Editing a minibinder against a pentapeptide repeat protein

The surface covered by this binder was a run of short strands and adjoining loops on a pentapeptide repeat-containing protein from Elizabethkingia. It mixed acidic and basic side chains with a few aromatic rings and stretches of exposed backbone.

Target sequence: MSTYSIDETFDKINFKDQPLQSGDYEFCTFRNCDFSEADLSDVSFIECQFSECNFSLTKFKKTSFRDVRFNECKLAGIHFENCNSFGLSFRFEGCQILHSSFYQLDLPKTLFRNCRIIETDFTDANLSHAVFEDTDLSGSVFSNTVLERADFRSARYFSIDPSRNKLKKARFSADNLIGLLDNYDLEIDS

Starting binder, a helical design of 86 residues: GRGEMKRLLKPMEEPYSAAEALYWEAKASDDPEVKAVAVEAIRELIPEMEAIHEIVAANPDVSERQVEVLGEQIERNYEQAEELEQ

Here is the predicted structure of the unmutated complex.
């Protein structure tokens, strides 16, 4: 039996041990909740906000996220490509996204603000017009990624091969252009 | 009201999912006839999604961002069909 929840707040709940009831959650707020190792298969989140939640190894098989915000969350070992792709849209602020995958997802205009996105796979993704504001991209992979008009001006520690990615009109700062040159094995003296 | 957004969008979900499935299956194939059939099938689904998108865009209960996302998804289906033809 599925549920329908609207405008509810879920605070400090351990959903690993107390599984979230499958169904639709609209305009709901989840604060300080533990979703680690939870199975969110087939759950729908529409205009929900997650604050200070843990999503380590959470399963998102056919999970719907439509206009969802993650604030100060940890998302580790997440396969976002397994989400229901229809209407899929995120906003990440203050998050740690670790060892995760956005493989082949269509996510134009996605905001990553003040995030640590570590060793995360963006292969084949569409991130046109995405914004990586004050965001650490250490070890993250961009291959065959659409990054047209994406904003990297305050991004750090990225490595993006311009010959393998679509960067038309992407924005960088002078301070971080070196992240486009890693494949040339340059020796740069200061 | 606001609590009906998923149900308002549901008629578009199935044709979109079908187009996505066709694209990825055809992209994995080396058979040009499989690709051609997928292109035609994807292109036949697009007008249905556009009609639904127009109805959804007129509904004040659907957020502006979600209307935008749906439009971007239709555009990607056009781009996917074009890619398969190359």
């Amino acid at each position: 039996m599925s549920t329908y929840s609207i405008d509810e707040t879920f605070d400090k709940i351990n959903f690993k041990d107390q599984p979230l009831q499958s169904g639709d959650y609209e305009f709901c707020t989840f604060r300080n909740c533990d979703f680690s190792e939870a199975d969110l298969s087939d759950v729908s989140f529409i205009e929900c906000q997650f604050s200070e939640c843990n999503f380590s190894l959470t399963k998102f098989k056919k999970t719907s996220f439509r206009d969802v915000r993650f604030n100060e969350c940890k998302l580790a070992g997440i396969h976002f490509e397994n989400c229901n792709s229809f209407g899929l849209s995120f906003r990440f602020e203050g998050c740690q996204i670790l060892h995760s995958s956005f493989y082949q997802l269509d996510l134009p205009k996605t905001l990553f603000r003040n995030c640590r996105i570590i060793e995360t796979d963006f292969t084949d993704a569409n991130l046109s017009h995405a914004v990586f504001e004050d965001t650490d991209l250490s070890g993250s992979v961009f291959s065959n990624t659409v990054l047209e008009r994406a904003d990297f001006r305050s991004a750090r520690y990225f490595s993006i091969d311009p010959s393998r990615n679509k960067l038309k009109k992407a924005r960088f700062s002078a301070d971080n252009l070196i992240g486009l040159l890693d494949n040339y094995d340059l020796e740069i003296d200061s | 009201g606001r609590g009906e957004m998923k149900r308002l969008l549901k008629p578009m979900e199935e044709p979109y999912s079908a187009a996505e499935a066709l694209y990825w299956e055809a992209k994995a194939s080396d058979d040009p006839e499989v690709k051609a059939v997928a292109v035609e099938a994807i292109r036949e689904l697009i007008p249905e999604m556009e009609a639904i998108h127009e109805i959804v865009a007129a509904n004040p209960d659907v957020s502006e961002r979600q209307v935008e996302v749906l439009g971007e998804q239709i555009e990607r289906n056009y781009e996917q069909a074009e890619e398969l033809e190359q």

All structures and binding outcomes here came from computation, and none was measured in an experiment. Each trial edited the best design so far and was compared with it, and edits were carried forward only where stated.

Trial 1. Binder Gly3 to Tyr was paired with Met12 to Trp. Gly3, in the opening loop, had made a backbone hydrogen bond to target Tyr4, while Met12, in helix 1, had rested on target Phe86. Computed binding went down sharply, and no reliable bound structure emerged. Either large ring may have crowded the interface, but their effects could not be separated.

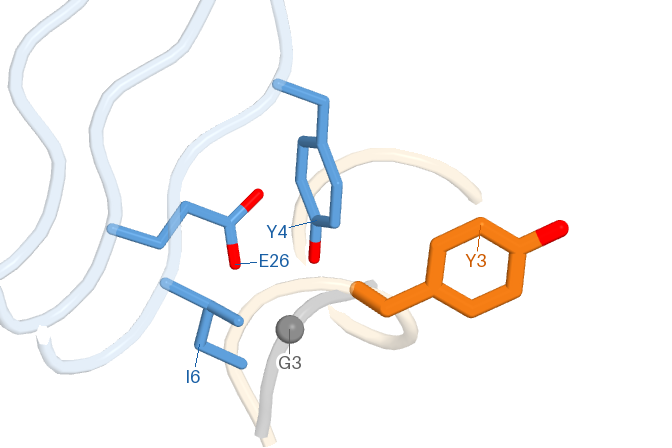
Gly3 to Tyr, overlaid on the earlier pose near target Tyr4, Ile6 and Glu26, with the old residue in gray, the new one in orange and the target's residues in blue. The close-ups each come from a single predicted structure, whose polar contacts are dashed; the discussion ignores those that don't recur across predictions.

Trial 2. Gly3 to Tyr came this time with Glu13 to Leu. The glycine had bonded to target Tyr4, and Glu13, in helix 1, had hydrogen-bonded to target Asn84 and touched Phe86. The pair was predicted to destabilize the complex severely. The binder's placement became uncertain, and either added bulk or a lost polar contact could have been responsible.

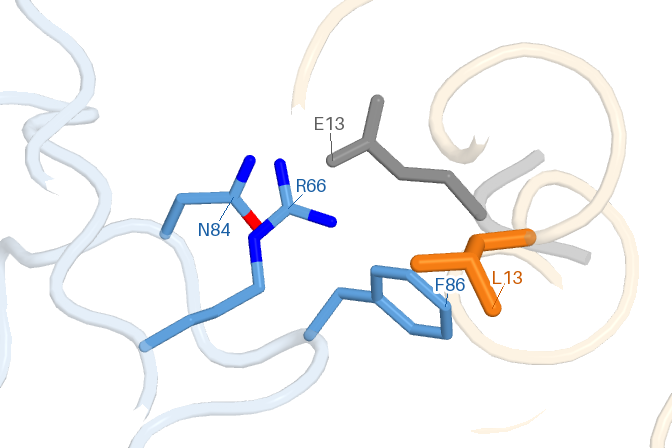
Glu13 to Leu, overlaid on the earlier pose near target Arg66, Asn84 and Phe86.

Trial 3. Glu13 to Arg, made alone, reversed the charge beside target Asn84 and Phe86. It was expected to reduce affinity greatly. There was no dependable model of the new contacts, but target Arg66 lay nearby and would plausibly repel a second arginine.

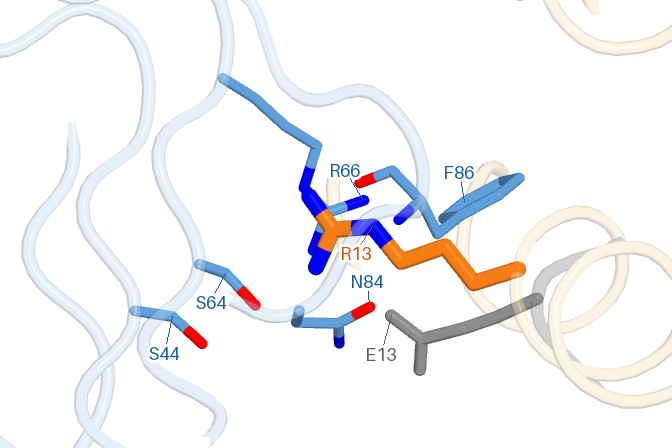
Glu13 to Arg, overlaid on the earlier pose near target Ser64, Arg66, Asn84 and Phe86.

Trial 4. Gln73 to Val changed a helix 3 residue that had hydrogen-bonded to the backbone of target Ser85 and Gly87 and leaned on Phe86. Computed binding fell steeply, leaving no trustworthy pose. Valine's short, nonpolar side chain cannot make those bonds, which probably mattered for holding this target loop.

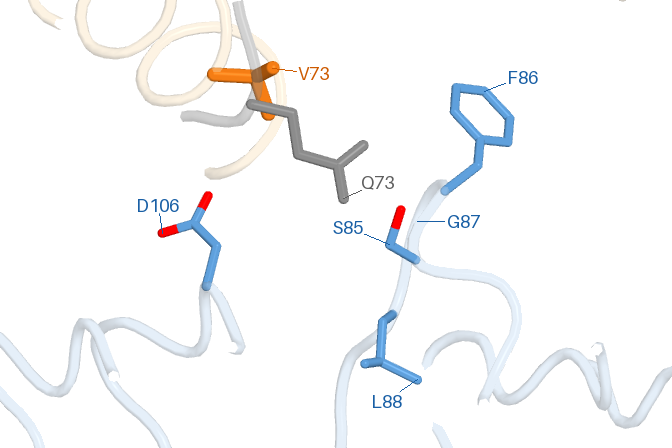
Gln73 to Val, overlaid on the earlier pose near target Ser85, Phe86 and Gly87.

Trial 5. Arg7 to Asn and Glu13 to Val both altered helix 1. Arg7 had no consistent partner on the target, whereas Glu13 had met target Asn84 and Phe86. The edits were predicted to destabilize the complex strongly, and the binder could not be placed with confidence. Losing Glu13 was the likelier cause, since every variant lacking it fared badly, though the valine was not tested alone.

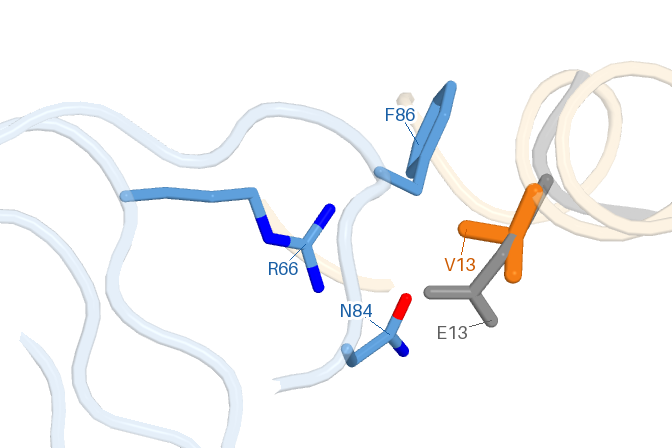
Glu13 to Val, overlaid on the earlier pose near target Arg66, Asn84 and Phe86.

Trial 6. Gly3 to Pro replaced the loop residue that had a backbone hydrogen bond to target Tyr4. Computed binding went up by a wide margin, and the edit was kept. Pro3 only grazed target Glu26, but binder Glu4 now lay against target Tyr4, and binder Met5 gained a backbone hydrogen bond to target Glu26 and contact with Phe27. Contacts from binder Trp24 to target Gln104 and binder Gln66 to target Gly87 disappeared. Proline restricts the backbone, so it may have held the loop in a shape that positioned its neighbors well.

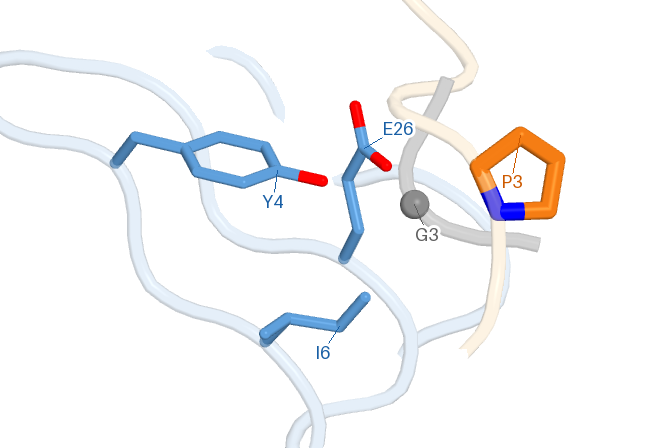
Gly3 to Pro, with target Tyr4, Ile6 and Glu26.

Trial 7. Leu70 to Gln altered a helix 3 side chain that had packed against target Phe86. This was expected to reduce affinity drastically, and it yielded no convincing bound arrangement. A polar amide was probably a poor substitute for leucine's hydrophobic surface against the ring.

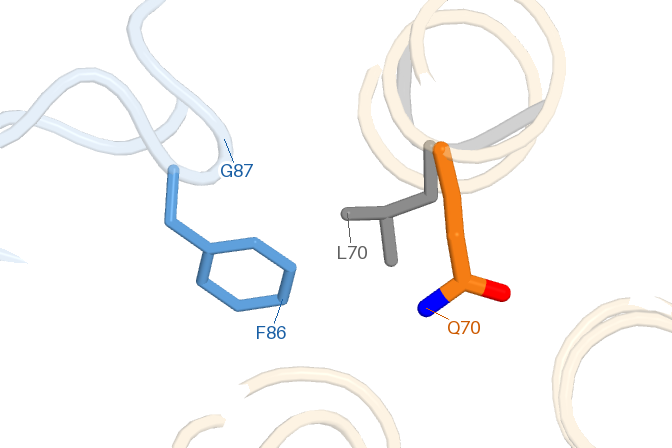
Leu70 to Gln, with target Phe86 and Gly87.

Trial 8. Met12 to Leu accompanied Ser63 to Lys. Met12 had touched target Phe86, and Ser63, in the loop before helix 3, had hydrogen-bonded to target Glu47 and Asp67. Computed binding dropped a long way. Leu12 still reached Phe86, while Lys63 traded the serine's hydrogen bonds for a salt bridge with Glu47, and binder Tyr16 lost its bond to target Ser85. The trade may have been unfavorable, although the leucine could also have contributed.

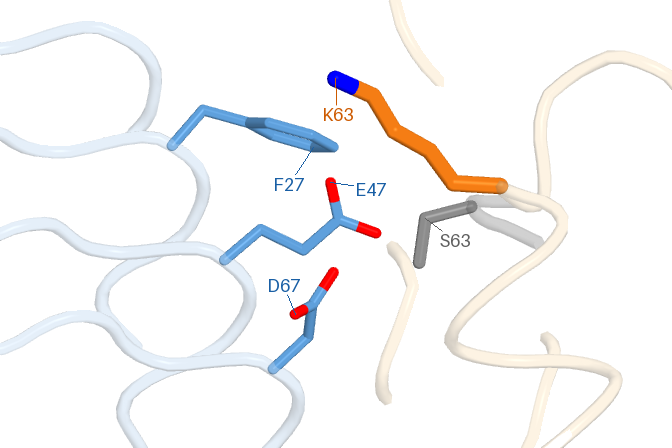
Ser63 to Lys, with target Phe27, Glu47 and Asp67.

Trial 9. Met5 to Arg changed a helix 1 residue that had sat against target Phe27 and Ile46, with a backbone hydrogen bond to Glu26. The edit was predicted to destabilize the complex. Arg5 formed salt bridges with target Glu26 and Glu47 and still touched Phe27, but lost Ile46 and the backbone bond, while binder Glu4 left target Tyr4. The new charge pairs apparently did not repay those losses.

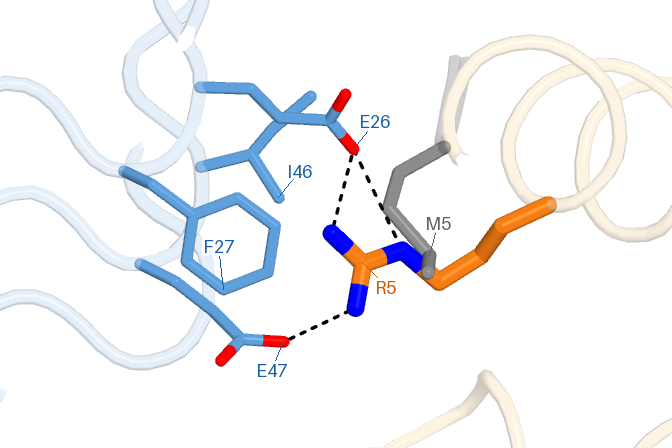
Met5 to Arg, with target Glu26, Phe27, Ile46 and Glu47.

Trial 10. Ser63 to Trp was combined with Arg65 to Tyr. Ser63 had bonded to target Glu47 and Asp67, and Arg65, in helix 3, had touched target Asp67 and bonded to the backbone of Pro108. Together they were expected to reduce affinity greatly. Trp63 lay on Glu47 without hydrogen bonds, while Tyr65 met target Asp67, Arg91 and the backbone of Lys109. Binder Glu4 and Met5 also lost contacts, suggesting that one or both rings had shifted the binder.

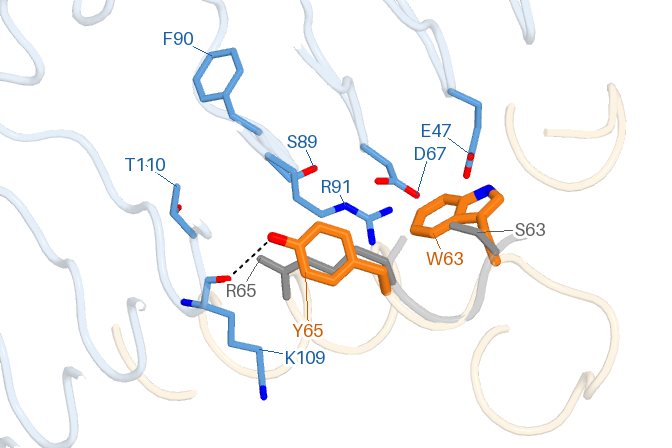
Ser63 to Trp and Arg65 to Tyr, with target Glu47, Asp67, Arg91 and Lys109.

Trial 11. Ser63 to Asn, alone, put a somewhat larger polar group where serine had bonded to target Glu47 and Asp67. Computed binding went down heavily. Asn63 kept a hydrogen bond to Glu47 but lost the backbone bond and the link to Asp67, and binder Glu4 and Met5 again shed contacts. Taken with the lysine and tryptophan variants, this suggested that the site favored serine's small size.

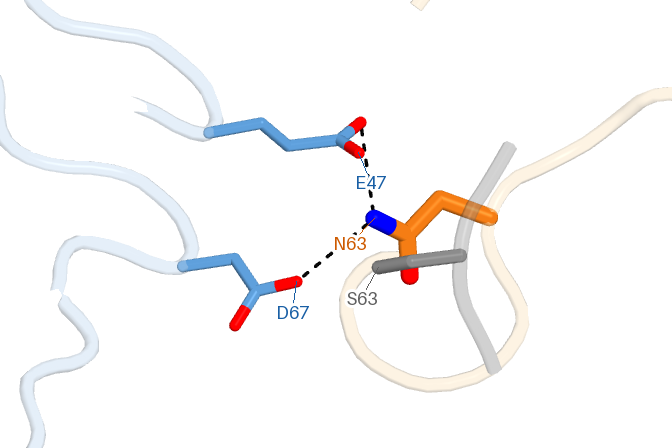
Ser63 to Asn, with target Glu47 and Asp67.

Trial 12. Glu4 to Pro came with Arg65 to Lys. Glu4, in the opening loop, had rested on target Tyr4, and Arg65 had spanned target Asp67 and the Pro108 backbone. The pair was predicted to destabilize the complex severely, with no reliable pose to inspect. A second consecutive proline might have distorted the loop, or lysine might have missed arginine's hydrogen bond.

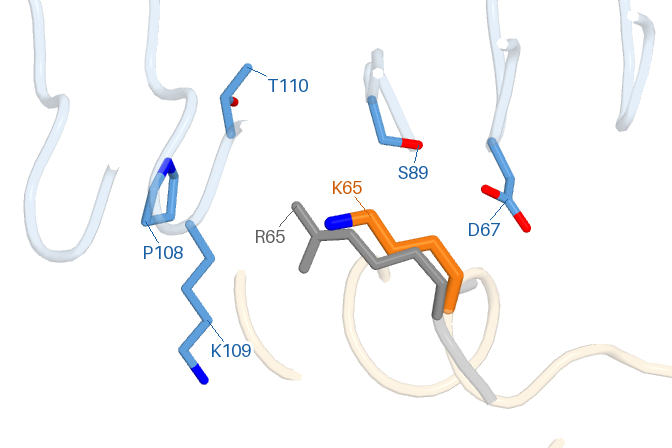
Arg65 to Lys, overlaid on the earlier pose near target Asp67, Pro108 and Lys109.

Trial 13. Glu68 to His replaced a helix 3 residue that had formed a salt bridge with target Lys109. A large reduction in affinity was expected. His68 still touched and hydrogen-bonded to the lysine, but a mostly neutral ring probably could not replace the charge pair. Binder Arg65 gained contacts, while binder Leu9, Tyr16 and Ser63 lost some.

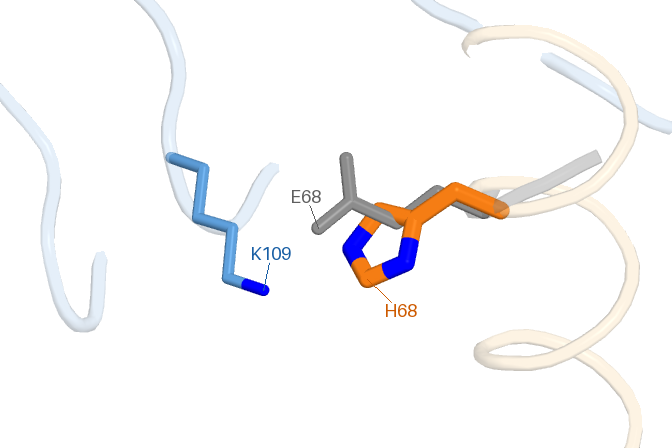
Glu68 to His, with target Lys109.

Trial 14. Binder Gln66 to Glu changed a helix 3 amide that had hydrogen-bonded to target Glu47. Computed binding fell sharply. The new carboxylate sat close to that of Glu47, making repulsion the likely cause, and hydrogen bonds from binder Tyr16 and Ser63 were lost too.

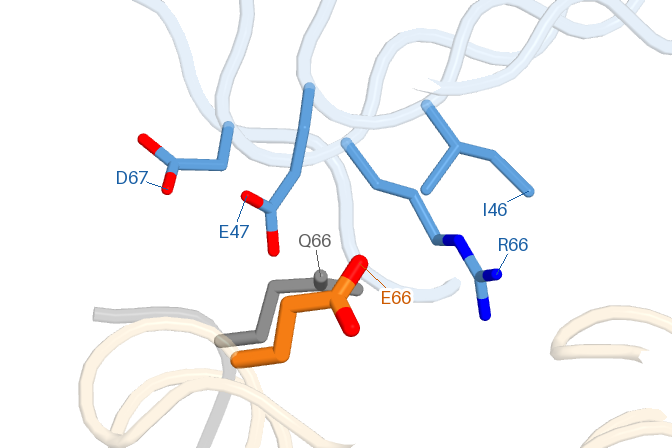
Binder Gln66 to Glu, with target Ile46, Glu47, Arg66 and Asp67.

Trial 15. Binder Gln66 to Leu swapped the same partner of target Glu47 for a nonpolar side chain. This was predicted to stabilize the complex, and it joined Pro3 in the best design so far. Leu66 nestled against the target's Arg66, although binder Ser63 lost a bond to Glu47 and binder Leu9 left target Phe86. Uncharged packing may have suited a spot flanked by both positive and negative groups.

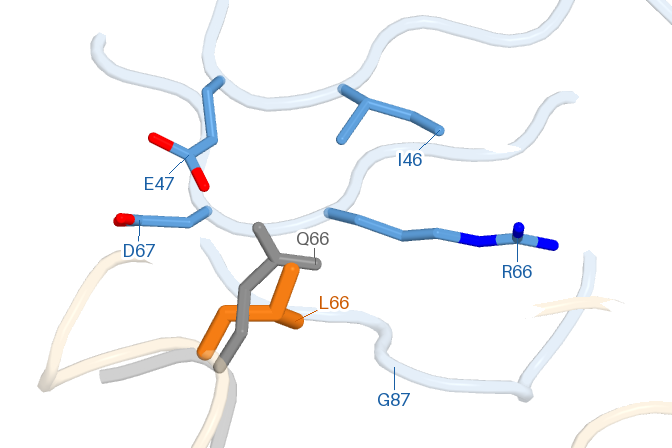
Binder Gln66 to Leu, with target Ile46, Glu47, Arg66, Asp67 and Gly87.

Trial 16. Binder Leu66 to Arg replaced the leucine that had rested on target Arg66. Computed binding went down steeply. The arginine made a salt bridge with target Glu47 and touched target Ile46, Arg66 and Asp67, but binder Arg2, Glu4 and Met5 lost contacts. A long, positive side chain beside the target's own arginine may have pushed the binder out of position.

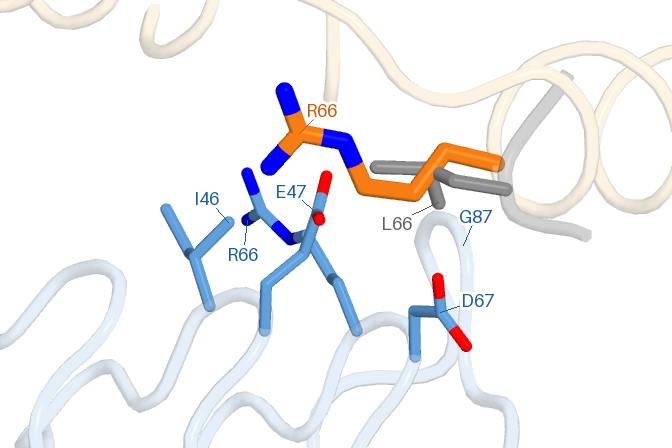
Binder Leu66 to Arg, with target Ile46, Glu47, Arg66, Asp67 and Gly87.

Trial 17. Pro3 to Lys was paired with Met5 to Arg. Pro3 had lightly brushed target Tyr4, Ile6 and Glu26, while Met5 had touched target Glu26, Phe27 and Ile46. The combination was expected to reduce affinity. Lys3 lay on Tyr4 as binder Glu4 left it, and Arg5 again paired with target Glu26 and Glu47 while losing Ile46 and its backbone bond. The arginine had been unfavorable alone, so the lysine's share was unclear.

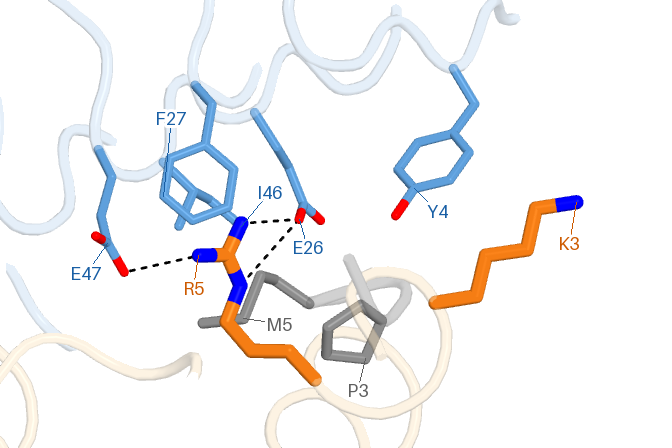
Pro3 to Lys and Met5 to Arg, with target Tyr4, Glu26, Phe27, Ile46 and Glu47.

Trial 18. Lys6 to Arg and Glu72 to Asp each preserved a charge. Lys6, in helix 1, had made a salt bridge with target Asp24 and a backbone hydrogen bond to Glu26, while Glu72, in helix 3, had packed and paired with target Lys109. Computed binding went up, and both edits were kept. Arg6 retained the lysine's contacts and added target Tyr4, while Asp72 kept only the salt bridge. Binder Leu9 regained target Phe86 and binder Lys10 paired with target Asp24, though binder Met5 lost packing. Arginine's flat end may have suited the tyrosine ring, but neither edit was tested alone.

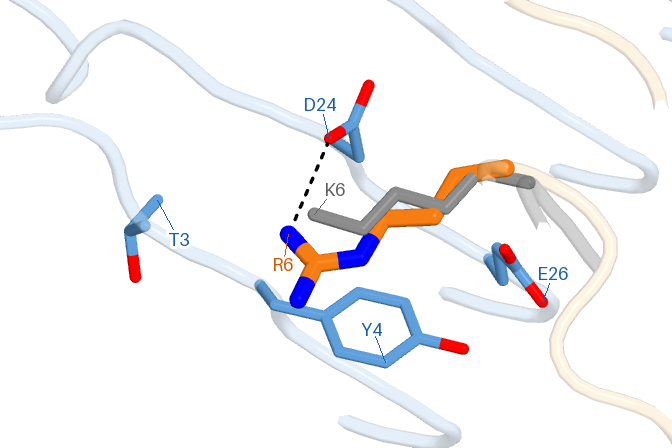
Lys6 to Arg, with target Thr3, Tyr4, Asp24 and Glu26.

The best design overall came from trial 18 and carried Gly3 to Pro, Lys6 to Arg, Gln66 to Leu and Glu72 to Asp. Its computed binding was far above that of the start, and its interface was modelled with confidence.

Final sequence: GRPEMRRLLKPMEEPYSAAEALYWEAKASDDPEVKAVAVEAIRELIPEMEAIHEIVAANPDVSERLVEVLGDQIERNYEQAEELEQ

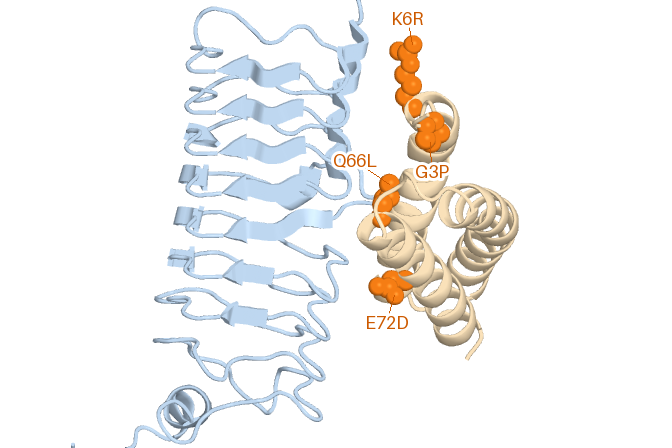
The whole final complex, with the target in pale blue, the binder in pale orange and the side chains that differ from the start as orange spheres.

The predictions favored a binder that surrounded target Phe86 with nonpolar surface, supplied here by binder Leu9, Met12, Tyr16, Met49 and Leu70. Around that center they favored specific polar partners: glutamine at binder position 73 for the backbone of target Ser85 and Gly87, glutamate at 13 for target Arg66 and Asn84, and a small serine at 63 for target Glu47 and Asp67. Acidic residues at binder positions 68 and 72 met target Lys109, while basic ones at 6 and 10 met target Asp24.

The predictions also preferred proline at binder position 3, leucine at 66 and methionine over arginine at 5. None of these held a steady target contact in the final model, so direct contacts did not fully explain their value. The changes to avoid, by the same predictions, were a polar amide at 70, valine at 73, a positive charge at 13, a larger residue at 63, loss of the acid at 68 and either charge at 66. A new salt bridge did not raise computed binding in the variants at 5, 63 and 66 that gave up existing packing or hydrogen bonds along with it.